The starting design is a nanobody (VHH) directed at a GAF domain-containing protein from Alteromonadales. All structures and binding effects here are computed, and none has been measured.

Target sequence, possibly one domain of the protein: MMNLAINEAALATALKQGNTKAYFIALQEELSRHFTIKLLTFSEVDMTALKAKRLYSSNEGSYSIGGLKPIEQNAWTARVIEQQQVFVAHQHSELAKVFFDHALIAELGLGSVINWPVVMHSKVIGTVNMLAEDGAYLHSDLQPLEQLLPWLAIAFLSNSTCKE

Starting nanobody, numbered sequentially: QVQLVESGGALVQPGGSLRLSCAASGFSISDYAVRWYRQAPGKEREWVAGMDGEGDRISYEDSVKGRFTISRDDARNTVYLQMNSLKPEDTAVYYCNVGYKREYWGQGTQVTVSS

Predicted starting complex, target first:
């Protein structure tokens, strides 16, 4: 409640144009008003098929879109997917314990992450993944992500290739 | 110049085995995660297997667990996928993927499993 108001007019304009990429870019712009973001991805989650797929990347050269990936059974998926709780890491040593590609993350100058589950009908339908340098999220207020829930859900619903 | 080249794809009978190789050049794969993907005709490309840079964490797609083994030989700068007990549904183009400064993909190698 203490953050900048969500720019709903910009989001609505992007949604009305029917351009999927423009809508993700509008969401990135809104998120960047509230968070430091050096890398942003949106990953679709299909809890019926137990698959995930990256739908958007702010750096497609390093993190391309597409490619179905199984939802693994590990501490990260237990927290984010099953328990529907945010995952936050503040330095590279924490990332290295969780992500296969931690060396690439370090090469990009990134050391912190927020993985935010987007929940609809009691299921995770996607994740918002924001990365920045070490310590960038130490005192972050996550309320803007809560406030964006309807707009984030629209992004996954209108682009879903993982059914049911 | 960074390059990944897959090889070893072939036509094989159900129940047979193949070993795919992915030779990297222009950089060392040491300390980088390596992955195999596959794409069957008319389907989305799907992740098959992955291994972190240390070789400590290995994961497989459920339908290949126990049949496929990913490995790496950092000295030869090569990633392997040993595929045993092959089934017709394993028919696909197999791609190697490595994230070194950016994502790199090989050209793919065709695996066909049919009688």
């Amino acid at each position: 409640m203490m953050n900048l108001a969500i720019n709903e007019a910009a989001l609505a304009t992007a949604l009305k144009q029917g351009n999927t990429k423009a809508y993700f870019i509008a969401l990135q712009e809104e998120l960047s008003r509230h968070f430091t973001i050096k890398l942003l991805t949106f990953s679709e989650v299909d809890m019926t098929a137990l698959k995930a797929k990256r739908l958007y990347s702010s750096n497609e050269g390093s993190y391309s879109i597409g490619g179905l990936k199984p939802i693994e059974q590990n501490a990260w998926t237990a927290r984010v997917i099953e328990q529907q709780q945010v995952f936050v890491a503040h330095q590279h040593s924490e990332l290295a314990k969780v992500f296969f590609d931690h060396a690439l993350i370090a090469e990009l100058g990134l050391g912190s992450v927020i993985n935010w589950p987007v929940v609809m009908h009691s299921k995770v339908i996607g994740t918002v993944n924001m990365l920045a340098e070490d310590g960038a999220y130490l005192h972050s207020d996550l309320q803007p992500l809560e406030q964006l829930l309807p707009w984030l859900a629209i992004a996954f619903l209108s682009n879903s290739t993982c059914k049911e | 110049q960074v390059q990944l080249v897959e090889s070893g794809g072939a036509l094989v009978q159900p129940g047979g085995s193949l070993r795919l190789s992915c030779a990297a050049s222009g950089f060392s794969i040491s300390d980088y995660a390596v992955r195999w993907y596959r794409q069957a005709p008319g389907k989305e490309r799907e992740w098959v297997a992955g291994m972190d840079g240390e070789g400590d964490r290995i994961s497989y797609e459920d339908s290949v667990k126990g049949r496929f083994t990913i490995s790496r030989d950092d000295a030869r700068n090569t990633v392997y996928l040993q595929m045993n007990s092959l089934k017709p549904e394993d028919t696909a183009v197999y791609y190697c993927n490595v994230g070194y400064k950016r994502e790199y993909w090989g050209q793919g190698t065709q695996v066909t499993v049919s009688s």

The interface centers on target Phe100, whose ring is surrounded by binder Ala33, Asp52, Arg57 and Ser59. Binder Tyr32 lies against the helix carrying target Glu107, while CDR3 hydrogen-bonds to the target loop from Gly61 to Ser64. In the framework, Arg45 and Trp47 pair backbones with target Leu68, and binder Glu44 and Glu61 form salt bridges with target Lys53 and Lys51, respectively. Each round modifies the best design so far, called the reference, and is judged against it.

## Round 1: position 52

Asp52→Thr, in CDR2, is computed to be favorable and enters the reference. Both side chains rest against target Phe100. Threonine removes a charge and offers a methyl group, which probably makes it a better neighbor for an aromatic ring.

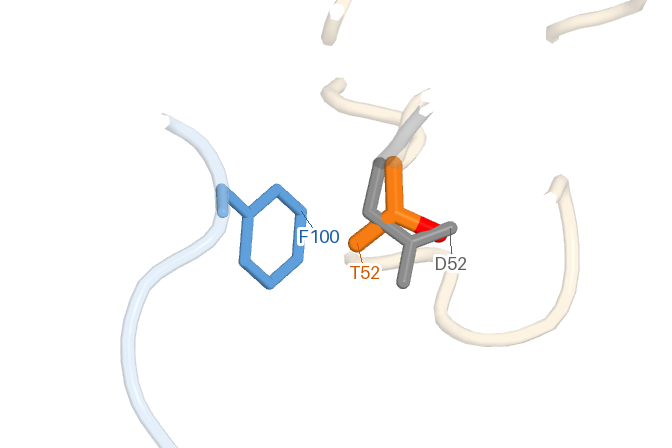
Asp52→Thr beside target Phe100, with the old side chain gray, the new one orange and the target blue. Here and below, any dashes link polar atoms that lie close in one sampled model; a bond that most other predictions lack is treated as absent in the text.

## Round 2: position 52

Thr52→Gln is predicted to be very harmful. Threonine sits against target Phe100, whereas the glutamine variant cannot be placed reliably on the target. The longer polar side chain may not fit here, and threonine stays.

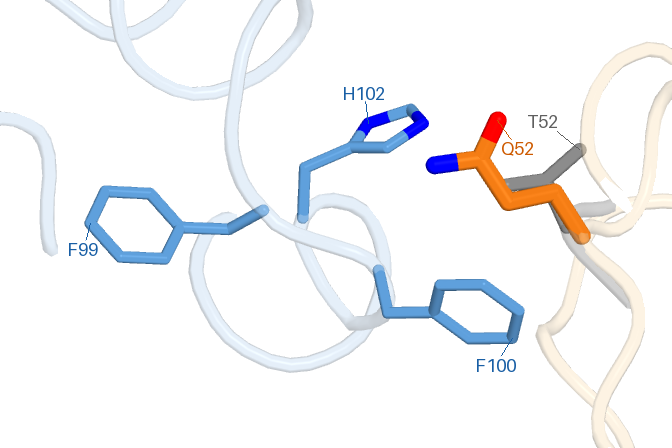
Thr52→Gln with target Phe99, Phe100 and His102.

## Round 3: positions 50 and 54

With Gly50→Glu + Glu54→Gly in CDR2, the design is expected to be a stronger binder, and both changes are kept. Where glycine only grazed target Phe100, Glu50 packs against the ring and forms a salt bridge with target Lys69. Position 54 loses its hydrogen bond to target His102, and binder Glu61 gives up its salt bridge to target Lys51 while settling against Pro70. The new contacts at position 50 are the likely benefit, though neither change is tested alone.

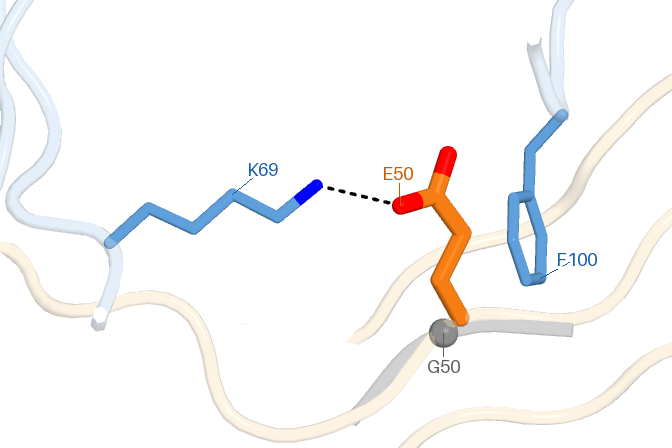
Gly50→Glu with target Lys69 and Phe100.

## Round 4: position 102

Arg102→Leu, in CDR3, is computed to be strongly unfavorable and is dropped. Arginine only brushes target Gly61, Ser62 and Leu104. Leucine packs against Gly61, but the backbone of neighboring binder Lys101 loses its hydrogen bond to target Glu107. Arginine may therefore help set the shape of CDR3.

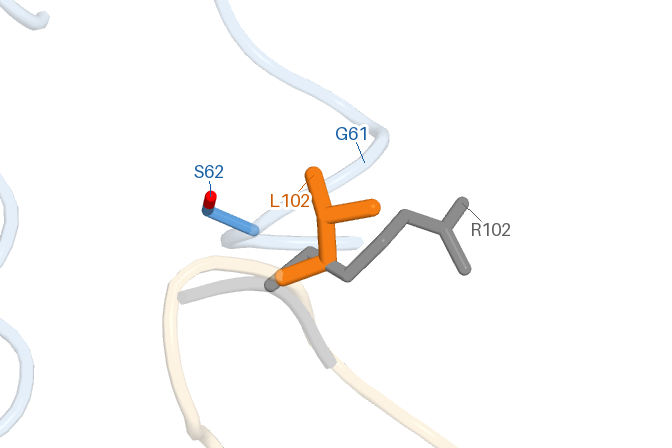
Arg102→Leu with target Gly61 and Ser62.

## Round 5: positions 50 and 52

Glu50→Gly + Thr52→Asn is expected to give a much weaker binder. The salt bridge to target Lys69 disappears, and both positions now hardly reach Phe100. Binder Ser59 also leaves that ring, and binder Arg57 loses its bond to the backbone of target Ala96. Although binder Glu61 regains target Lys51, the CDR2 patch appears to loosen, with each change's share unknown.

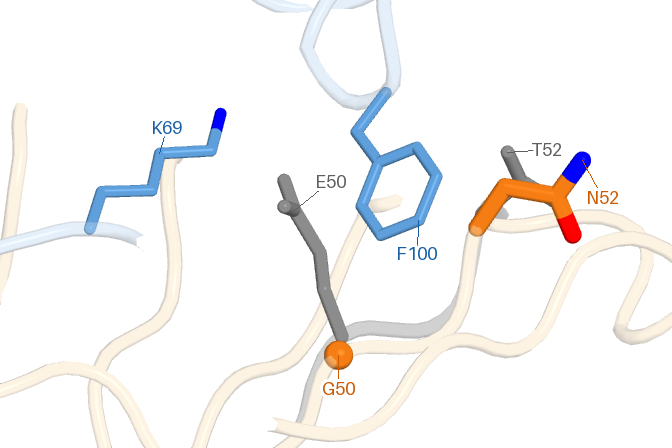
Glu50→Gly + Thr52→Asn with target Lys69 and Phe100.

## Round 6: positions 57 and 100

Arg57→Ile + Tyr100→Gly, spanning CDR2 and CDR3, is predicted to be severely harmful. No dependable bound arrangement emerges. Isoleucine cannot reproduce arginine's hydrogen bonds to the backbone of target Ala96 and Lys97. Binder Tyr100 only skims target Leu104 and Glu107, but glycine could make its loop too flexible. Either change might be responsible.

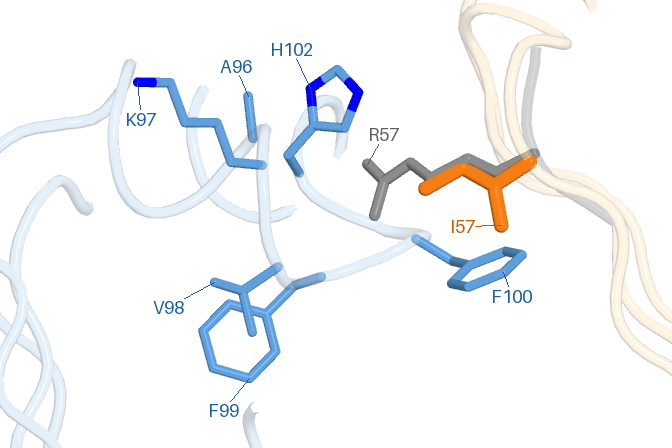
Arg57→Ile, overlaid on the earlier design's pose, with target Ala96, Lys97 and Phe100.

## Round 7: position 50

Glu50→Asp is computed to be highly unfavorable. Aspartate retains both the salt bridge to target Lys69 and the packing against Phe100, so its own contacts do not explain the result. Elsewhere, binder Glu44 and Ser59 come away from target Leu68 and Phe100, respectively, while binder Tyr37 meets target Gly67. The shorter acid may reach its partner only by shifting the nanobody.

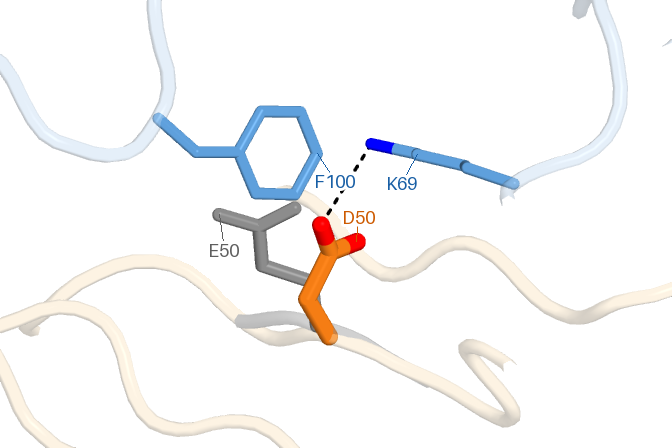
Glu50→Asp with target Lys69 and Phe100.

## Round 8: position 57

The Arg57→Tyr variant is expected to be a far weaker binder. Tyrosine still lies against target Phe100, but the hydrogen bonds to the backbone of Ala96 and Lys97 are gone. Packing alone seems insufficient here, where arginine's long side chain can also deliver donors to backbone carbonyls.

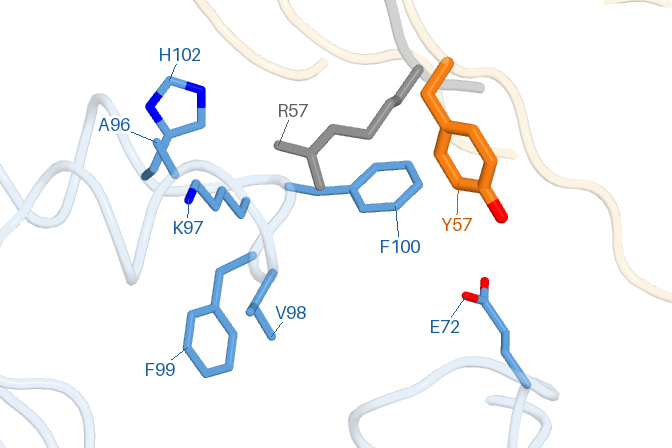
Arg57→Tyr with target residues including Ala96, Lys97 and Phe100.

## Round 9: positions 57 and 59

Together, Arg57→Ile + Ser59→Tyr are predicted to be very harmful. The variant's position on the target is uncertain. In the reference, both CDR2 residues flank target Phe100, with arginine bonded to the target backbone and serine to target Glu72. Removing both polar anchors plausibly unsettles the site.

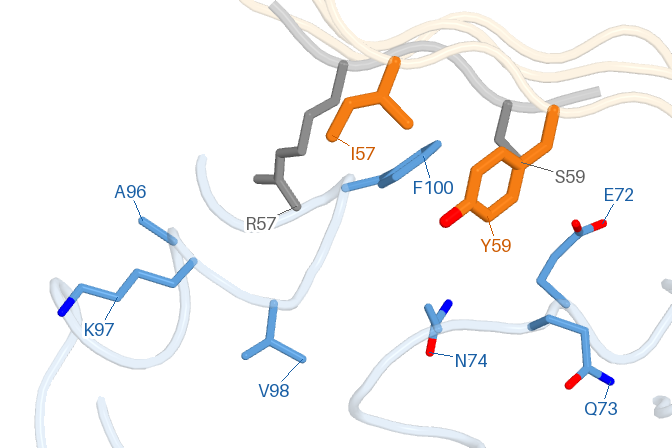
Arg57→Ile + Ser59→Tyr with target residues including Glu72, Lys97 and Phe100.

## Round 10: position 99

Gly99→Asn, in CDR3, is computed to be strongly unfavorable. Glycine makes only glancing contact with target Leu104, yet asparagine leaves no credible model of the complex. The position may lack room for a side chain or need glycine's backbone freedom.

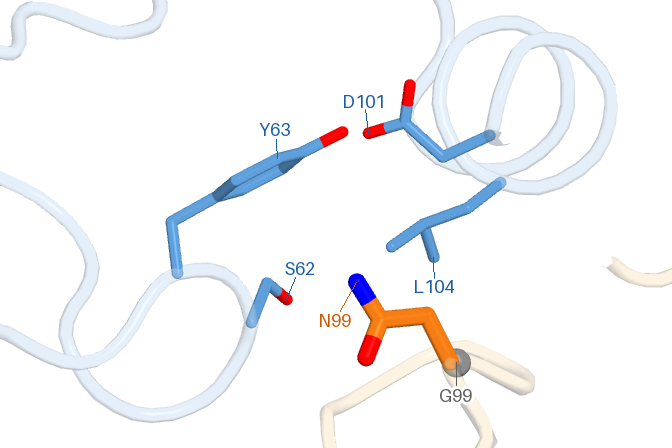
Gly99→Asn with target Ser62, Tyr63, Asp101 and Leu104.

## Round 11: positions 33 and 101

A design carrying Ala33→Met + Lys101→Asn is expected to be a much weaker binder. Its binding mode is unresolved. In the reference, Ala33 of CDR1 touches target Phe100, and Lys101 of CDR3 bonds through its backbone to target Ser62 and Glu107. Asparagine could in principle keep such bonds, which casts suspicion on methionine's bulk, but this round cannot separate them.

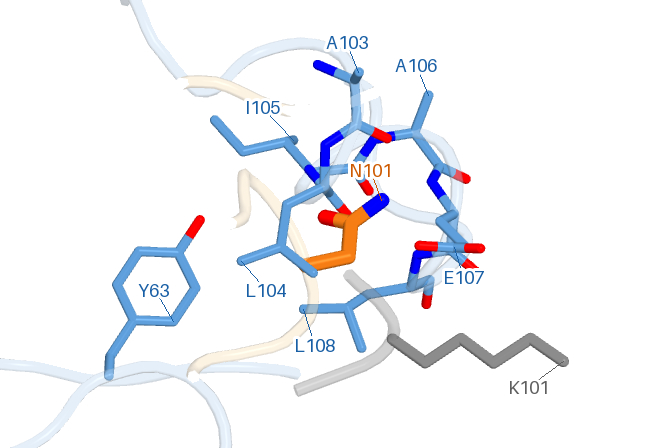
Lys101→Asn, overlaid on the earlier design's pose, with target Tyr63, Leu104 and Glu107.

## Round 12: position 59

Ser59→Tyr alone is predicted to be harmful. Serine hydrogen-bonds to target Glu72 and touches Phe100, whereas tyrosine simply leans on Glu72. Binder Glu61 recovers its salt bridge with target Lys51 without making up the loss. A hydroxyl close to the backbone appears to suit this spot better than one at the end of a ring.

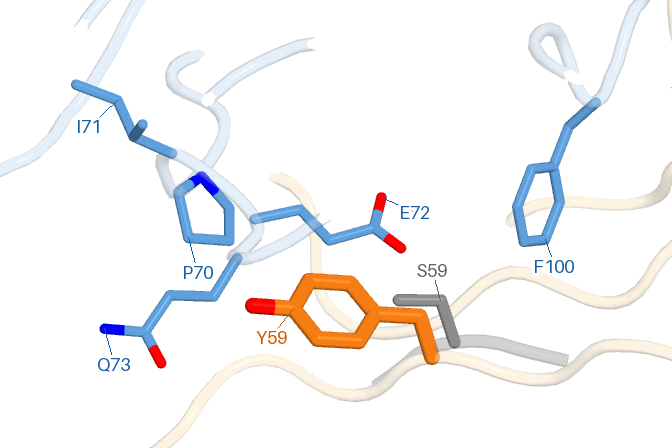
Ser59→Tyr with target residues including Pro70, Glu72 and Phe100.

## Round 13: position 103

Glu103→Tyr, in CDR3, is computed to be very unfavorable. Glutamate pairs backbones with target Gly61, rests on Ser62 and bonds to the backbone and side chain of Ser64. Tyrosine instead lies against target Tyr63, Asp101 and Leu104, hydrogen-bonding to Asp101. Binder Arg35 gains a salt bridge to that aspartate and binder Arg102 bonds to the backbone of target Gly61, while binder Ser59 slips off target Phe100. The new contacts apparently cannot replace glutamate's hold on the loop.

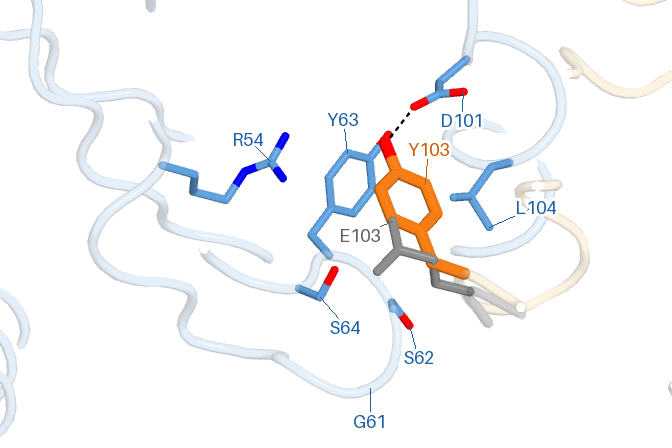
Glu103→Tyr with target Gly61 through Ser64, Asp101 and Leu104.

## Round 14: position 33

On its own, Ala33→Met is predicted to be severely harmful. Alanine's methyl group meets target Phe100, while methionine yields no trustworthy placement, probably because it crowds the ring. This change could thus account for round 11, leaving the effect of Lys101→Asn unknown.

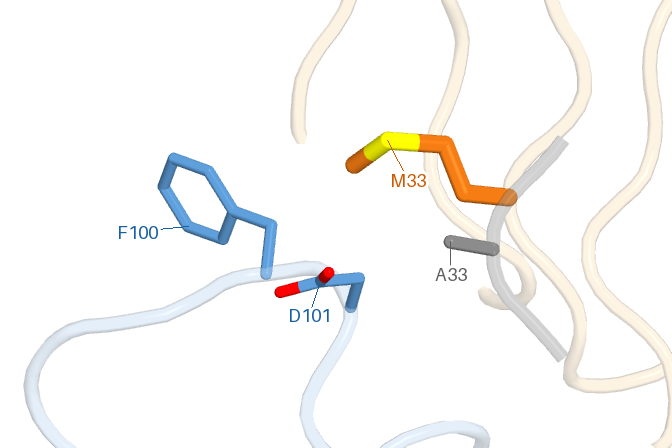
Ala33→Met with target Phe100 and Asp101.

## Round 15: positions 58 and 99

Ile58→Met + Gly99→Ser is expected to produce a far weaker binder. Position 58, in CDR2, stays at the fringe of target Phe100, and serine makes fuller contact with target Leu104 than glycine does. These contacts do not explain the loss. A need for glycine would agree with round 10, but methionine may contribute.

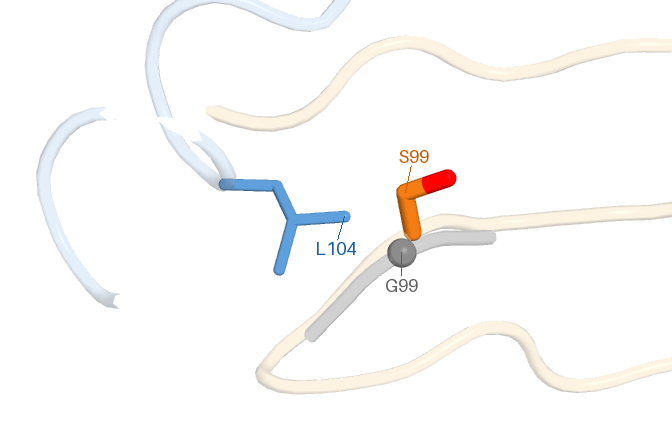
Gly99→Ser with target Leu104.

## Round 16: positions 31 and 32

Asp31→Gly + Tyr32→Arg, in CDR1, is predicted to be harmless but no real gain, so the reference stands. Position 31 has marginal contact with target Ala103 either way. At position 32, packing against target Ala103 and Glu107 and a hydrogen bond to Glu107 give way to a salt bridge with that glutamate, possibly an even trade.

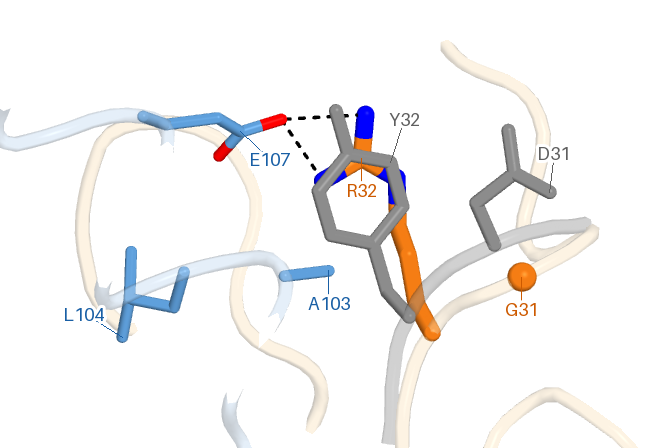
Asp31→Gly + Tyr32→Arg with target Ala103, Leu104 and Glu107.

## Round 17: position 102

Arg102→Ile is computed to be strongly unfavorable. Like leucine, isoleucine replaces arginine's light contacts with packing against target Gly61, and this time binder Ser59 loses touch with target Phe100. Both aliphatic replacements coincide with a loss elsewhere, suggesting that arginine's charge or reach supports the interface indirectly.

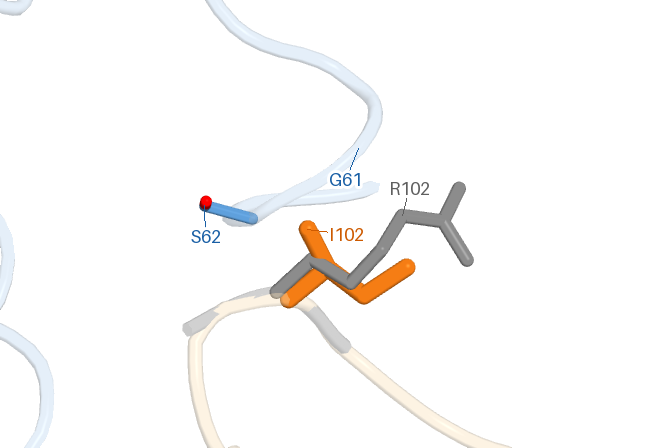
Arg102→Ile with target Gly61 and Ser62.

## Round 18: position 32

Tyr32→His is predicted to be helpful and joins the reference. Histidine preserves the packing against target Ala103 and Glu107 and the hydrogen bond to Glu107. The contacts offer no clear explanation, though a smaller polar ring may sit more comfortably beside the acidic side chain.

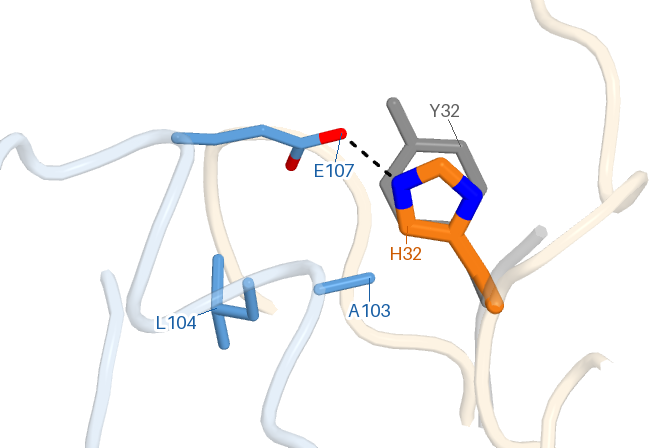
Tyr32→His with target Ala103, Leu104 and Glu107.

## The resulting design

The best design carries Tyr32→His + Gly50→Glu + Asp52→Thr + Glu54→Gly. It is expected to be a much stronger binder than the starting nanobody, and its interface is modelled with confidence.

Final sequence: QVQLVESGGALVQPGGSLRLSCAASGFSISDHAVRWYRQAPGKEREWVAEMTGGGDRISYEDSVKGRFTISRDDARNTVYLQMNSLKPEDTAVYYCNVGYKREYWGQGTQVTVSS

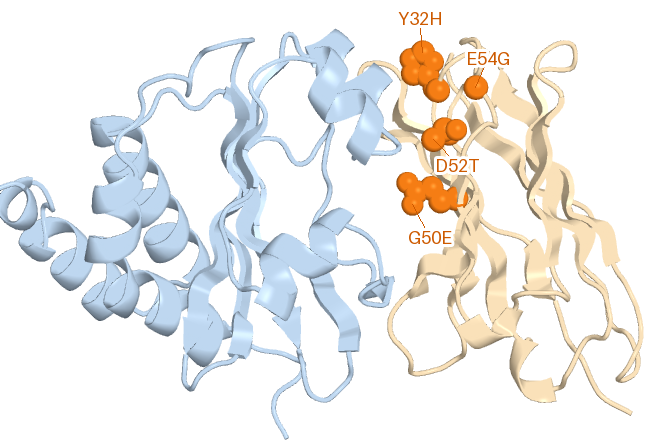
The final complex, with the target pale blue, the binder pale orange and side chains that differ from the start as orange spheres.

## What this target wants

The predictions favor a close fit around target Phe100, built from binder residues of specific sizes: a small alanine at 33, a compact uncharged threonine at 52 and a full-length glutamate at 50 that also reaches target Lys69. Binder Arg57 and Ser59 complete the patch, each combining ring contact with hydrogen bonding, to the target backbone and to target Glu72, respectively.

Beyond that patch, they favor a hydrogen-bond donor at binder position 32 facing target Glu107, with histidine the best tried, and glutamate at 103 holding the target loop from Gly61 to Ser64. Binder Gly99 and Arg102 are worth keeping despite their sparse contacts. The framework contacts with target Lys53 and Leu68 through Pro70 persist, although the binder residues making them are never varied. The bonds to target His102 and Lys51 appear expendable.

The predictions disfavor bulkier side chains at binder positions 33, 52, 59 and 99, a shorter acid at 50, aliphatic residues at 102, and tyrosine in place of the charged residues at 57 or 103. Added packing is no assurance of better predicted binding here, especially when it costs a hydrogen bond involving the backbone.